# A nanobody against a DUF6958 protein

The surface covered by this nanobody is a patch of helix and neighboring loops on a DUF6958 family protein from Fodinicola. The target sequence may represent one domain of that protein. All structures and binding effects described here, however plausible, are computed predictions rather than measurements.

Target: MRHPAEPEDLDGAVQCLHPDPAKSAPMLDRRLYDLTRAAILDAVPTNGSGLLTASLRTEVARRVPAQAYATVSVGWCTTLVRLDLQARGLLLRVPTEGMPRLLRRPRPRR

Starting nanobody: QVQLQESGGGLVQAGGSLRLSCAASGSTFSIDSMGWYRQAPGKQREFVAISGTRKTNIAGSVKGRFTISRDNAKNTVYLQMNSLEPEDTAVYYCNVATDDDVYWGQGTQVTVSA

Numbering runs sequentially along each chain and follows no antibody scheme. Every swap is in the binder, and each variant is compared with the parent sequence, the best design up to that point.

## 1. D101Q

D101Q is scored, and the predicted verdict is a large loss. In the parent sequence, D101 of CDR3 forms a hydrogen bond with target H18 and a salt bridge with target K23. Glutamine can hydrogen bond but has no charge, and the variant cannot be placed reliably on the target. The charge pairing probably matters.

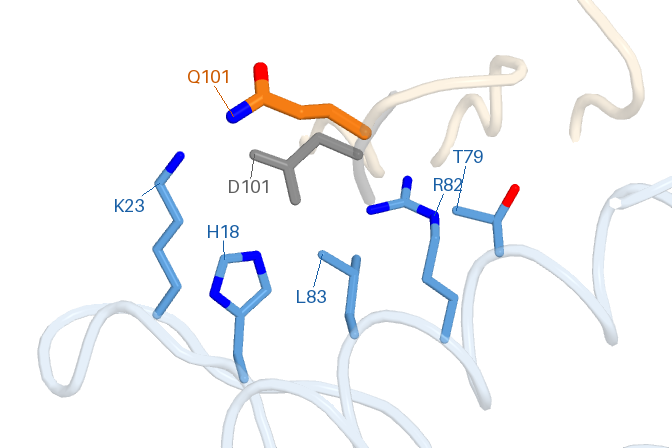
D101Q near target H18, K23, T79, R82 and L83, with the old side chain in gray, the new one in orange and target residues in blue. Throughout, dashed lines are the polar contacts of just the one model drawn; the description keeps to bonds found in a majority of the models.

## 2. D101L

Our model estimates that D101L greatly diminishes binding. Leucine branches like aspartate but offers nothing polar to target H18 or K23. No dependable complex emerges, suggesting that shape alone is insufficient here.

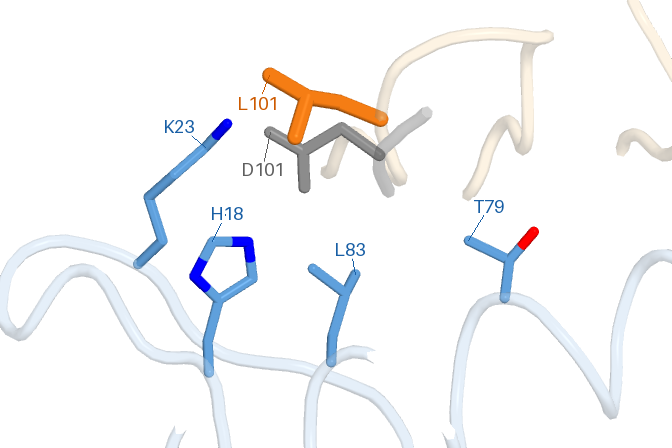
D101L laid onto the parent pose, near target H18, K23, T79 and L83.

## 3. S33A, I50L and D100S

When S33A, I50L and D100S enter the parent sequence, predicted binding is weakened. In CDR1, A33 still lies against target W76 but lacks the hydroxyl that bonded to target S73. In CDR2, L50 keeps W76 and also reaches target V72. In CDR3, S100 retains the backbone hydrogen bond to target R82 but gives up the salt bridge with target R93. The lost polar contacts may outweigh the added packing, though no single swap can be blamed.

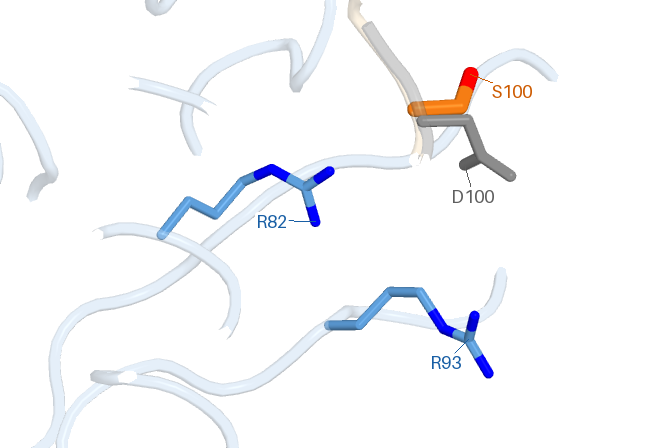
D100S beside target R82 and R93.

## 4. T56I, N95D and D101E

What is modeled here is T56I with N95D and D101E, and the combination appears to impair binding severely. No trustworthy pose results. In the parent, binder T56 only grazes target T71, while binder N95 rests against target W76. Glutamate preserves the charge at 101 but may reach too far for target H18 and K23. Alternatively, a new charge beside W76 may be the problem.

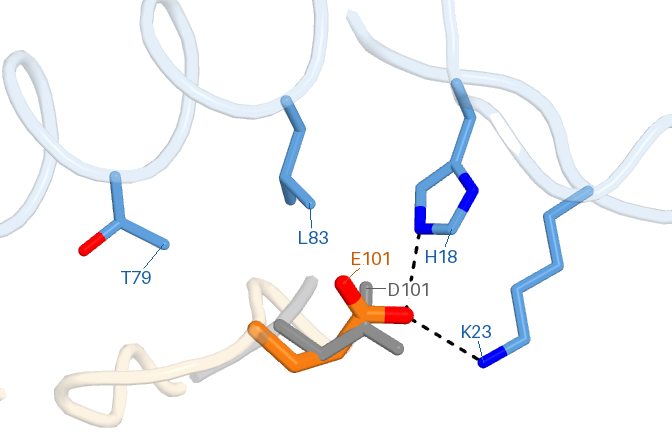
D101E near target H18, K23, T79 and L83.

## 5. D32M, D101G and Y103R

D32M, D101G and Y103R are scored together, with a large loss as the predicted verdict. The variant has no settled position. Binder D32 normally hydrogen bonds to target S73 and the W76 backbone, which methionine is poorly equipped to do. Glycine removes the acid at 101, and arginine replaces a tyrosine that skims target K23, bringing like charges near each other. Any of these could contribute.

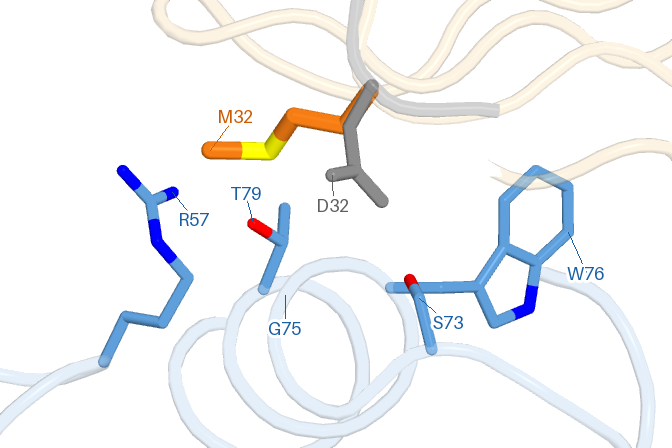
D32M laid onto the parent pose, near target R57, S73, G75, W76 and T79.

## 6. K55F, T98V and D99Y

Our model estimates that K55F, T98V and D99Y together sharply diminish binding, leaving the pose uncertain. In the parent, binder K55 only brushes target Y69 and A70, while binder T98 and D99 make backbone hydrogen bonds to target T79 and R82, respectively. Such bonds can survive a side-chain swap, so the contacts do not explain the loss. An altered CDR3 shape is one possibility.

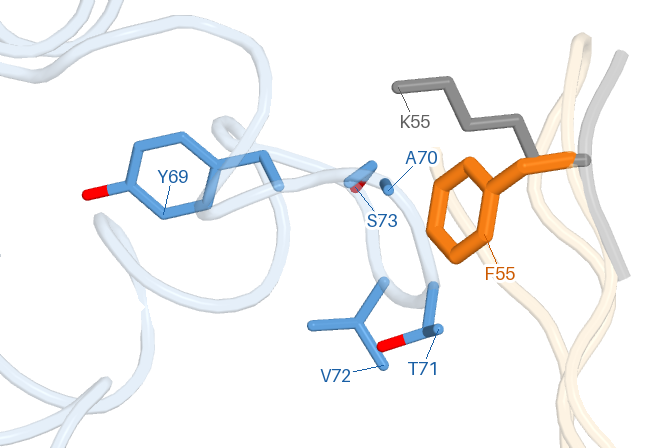
K55F laid onto the parent pose, near target Y69, A70, T71, V72 and S73.

## 7. D100I, D101Y and Y103L

When D100I, D101Y and Y103L are introduced, predicted binding is greatly weakened. The swaps remove the acids paired with target R93 and K23, along with the tyrosine near K23, and no credible arrangement is found. Given the earlier single swaps, losing D101 could be enough.

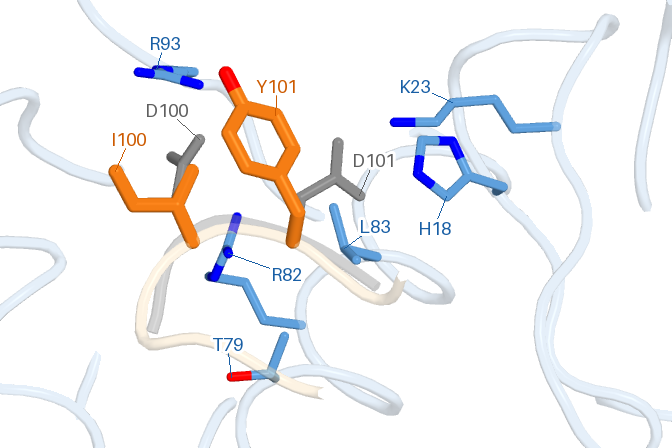
D100I and D101Y laid onto the parent pose, near target H18, K23, T79, R82, L83 and R93.

## 8. M34V

What is modeled in this case is M34V, and it appears to enhance binding. Neither side chain at this CDR1 position makes lasting contact with the target. Elsewhere, binder I50 gains target V72, while binder D32 loses its contact with G75 and its bond to the W76 backbone. These shifts do not account for the gain, which may reflect how the smaller valine supports the loop. M34V joins the parent sequence.

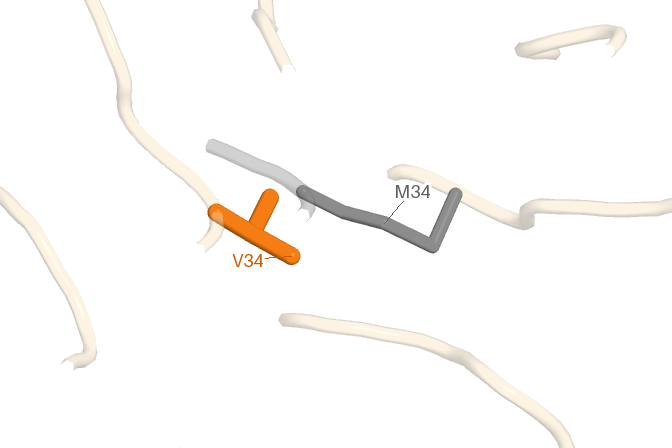
M34V, with no target residue close enough to be drawn.

## 9. I50M, T56L and N95W

I50M, T56L and N95W are scored, and the predicted verdict is a large loss. Binder M50 keeps target W76 but loses V72, and L56 makes no consistent contact. In this parent, N95 touches target P26 and hydrogen bonds to W76, whereas W95 merely lies against W76. Binder S33 also loses target S73 and W76, and binder V102 loses L80. Extra bulk around W76 may push neighboring residues out of place.

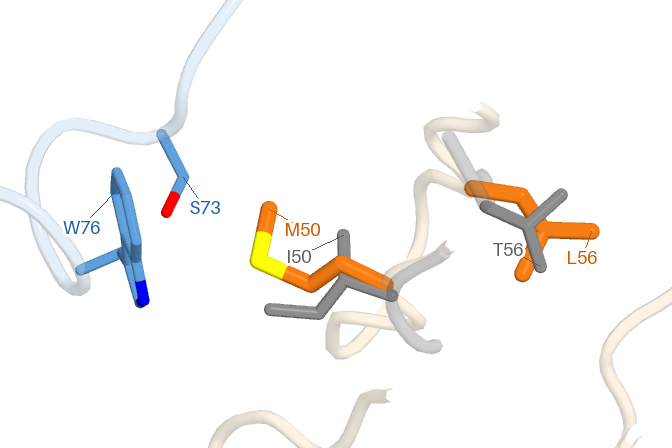
I50M and T56L near target S73 and W76, with the old binder laid onto the new pose.

## 10. D101I

Our model estimates that D101I strongly diminishes binding. Isoleucine cannot reproduce the bonds to target H18 and K23, and the complex is again poorly defined. Like leucine, it seems ill suited to these polar partners.

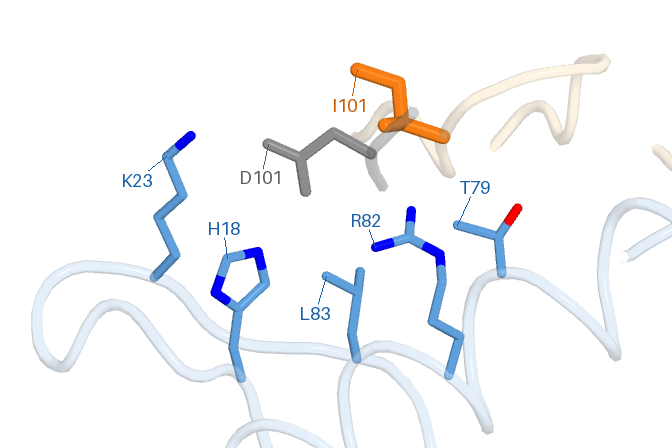
D101I laid onto the parent pose, near target H18, K23, T79, R82 and L83.

## 11. T53G, T56I and V102F

When T53G, T56I and V102F are introduced, predicted binding is improved. The CDR2 positions 53 and 56 stay marginal, close to target S73 and T71. In CDR3, V102 touched target A25, L80 and L83. F102 gives up L80 but extends across H18, K23, S24 and P26, and its backbone hydrogen bonds to K23. Binder D32 recovers its lost contacts and K55 meets target A70, while I50 loses V72.

Broader coverage at 102 is a plausible source of the gain, but its share is not isolated. All three swaps are carried forward.

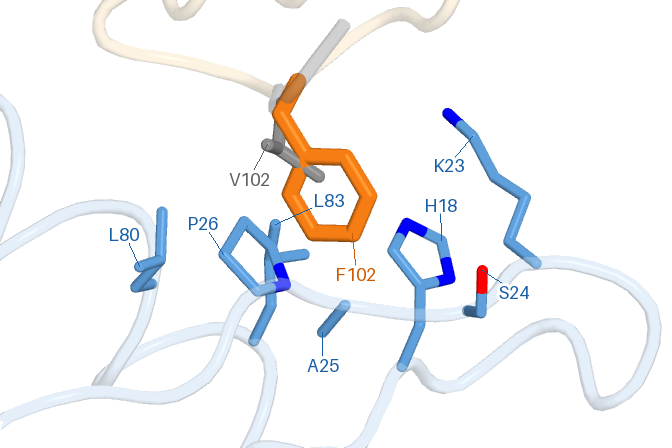
V102F among target H18, K23, S24, A25, P26, L80 and L83.

## 12. A97V

What is modeled here is A97V, and it appears to enhance binding. Alanine at this CDR3 position touches target W76. Valine keeps that contact and reaches target T79, probably filling spare room against the helix. The gain comes even though binder D99 loses a salt bridge it has in this parent with target R57, and F102 loses target P26. A97V joins the parent sequence.

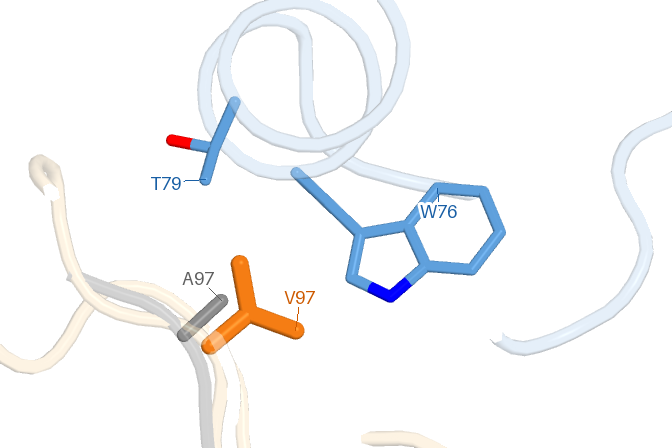
A97V beside target W76 and T79.

## 13. D100Q

D100Q is scored, and the predicted verdict is neutral. Glutamine loses the salt bridge with target R93, keeps the backbone bond to R82 and settles against the target's T53. Either the salt bridge contributes little or the new contact compensates. The parent keeps D100.

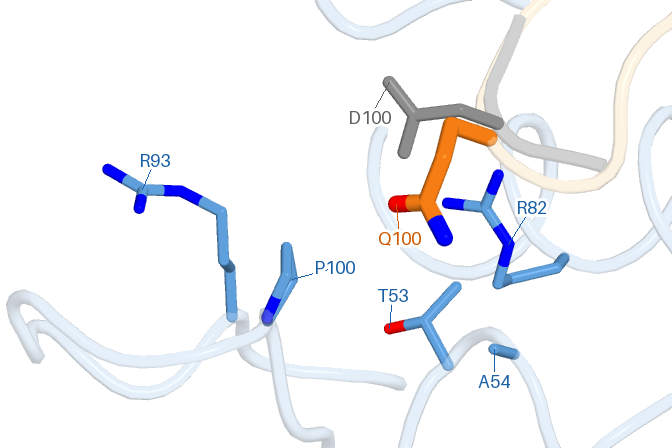
D100Q near target T53, A54, R82, R93 and P100.

## 14. I50W

Our model estimates that I50W greatly diminishes binding. Isoleucine contacts target W76, and tryptophan adds V72 and S73. However, binder K55 loses its contacts with target Y69 and V72, and binder N57 loses T71. The large ring apparently wins its own contacts by displacing the rest of CDR2.

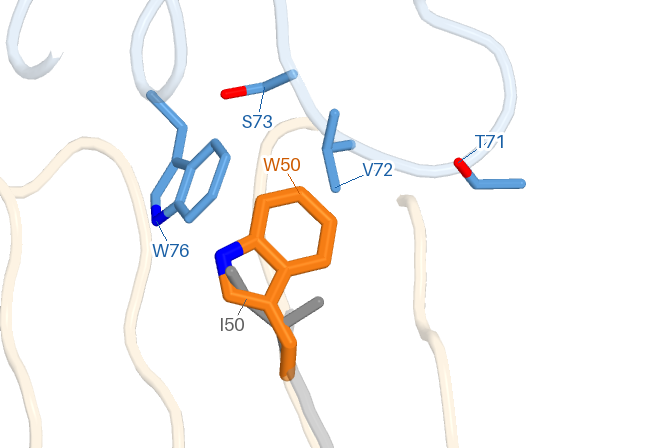
I50W near target T71, V72, S73 and W76.

## 15. D99N

When D99N is introduced, predicted binding is essentially unchanged. Both side chains have only glancing contact with target T79 and R82, so the charge seems dispensable in this parent. D99 is retained.

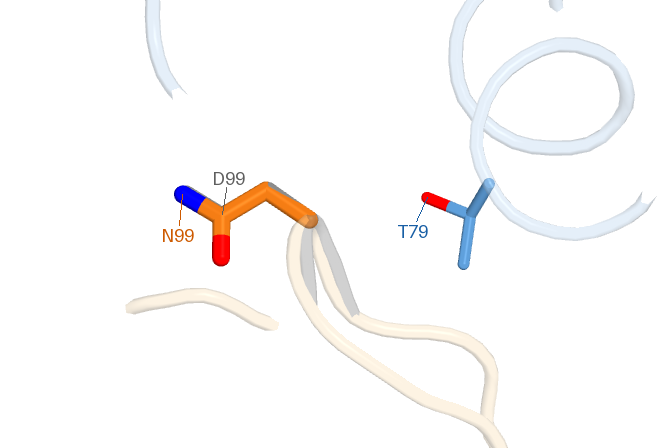
D99N beside target T79.

## 16. F102L

What is modeled in this case is F102L, and it appears to leave binding about the same. Leucine keeps target H18, A25 and L83 and the backbone bond to K23, but no longer packs against K23, S24 or L80. Binder W104 gains a hydrogen bond to target S24, and K55 takes over from N57 against target T71. An aromatic ring therefore seems optional. The parent keeps F102.

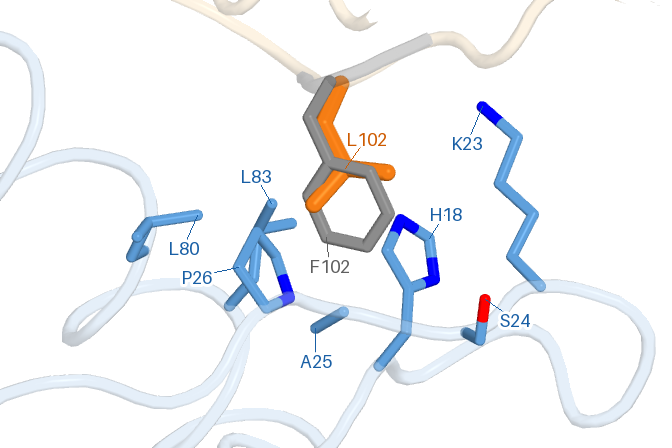
F102L among target H18, K23, S24, A25, P26, L80 and L83.

## What the target wants

The best design is variant 12, which carries M34V, T53G, T56I, A97V and V102F. It is predicted to bind far better than the start, with a confidently modeled interface.

Final nanobody: QVQLQESGGGLVQAGGSLRLSCAASGSTFSIDSVGWYRQAPGKQREFVAISGGRKINIAGSVKGRFTISRDNAKNTVYLQMNSLEPEDTAVYYCNVVTDDDFYWGQGTQVTVSA

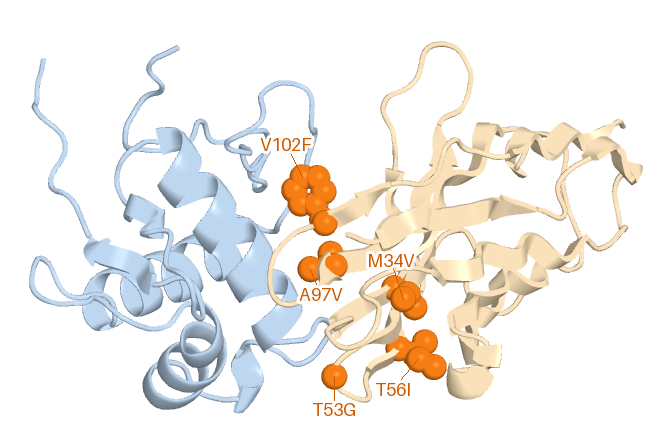
The final complex, with the target in pale blue, the binder in pale orange and side chains that differ from the start as orange spheres.

The predictions most clearly favor aspartate at binder 101, facing target H18 and K23. Beside it, they favor a sizable hydrophobic residue at 102, either phenylalanine or leucine, against target A25 and L83. Around target W76 they favor moderate bulk, with valine at 97 and isoleucine at 50. Valine at 34 seems to help indirectly.

The modeled interface also rests on binder D32 and S33 bonding to target S73, K55 and N57 lying along the Y69–V72 loop, framework Y37 and W104 covering P26, and backbone bonds from binder 98 and 100 to T79 and R82. These contributions are not tested separately. The acids at 99 and 100 can each give way to an amide at little predicted cost.

The predictions argue against removing the charge at 101 and against crowding W76, particularly with tryptophan at 50. They favor added bulk only where the neighboring loops can keep their hold on the target.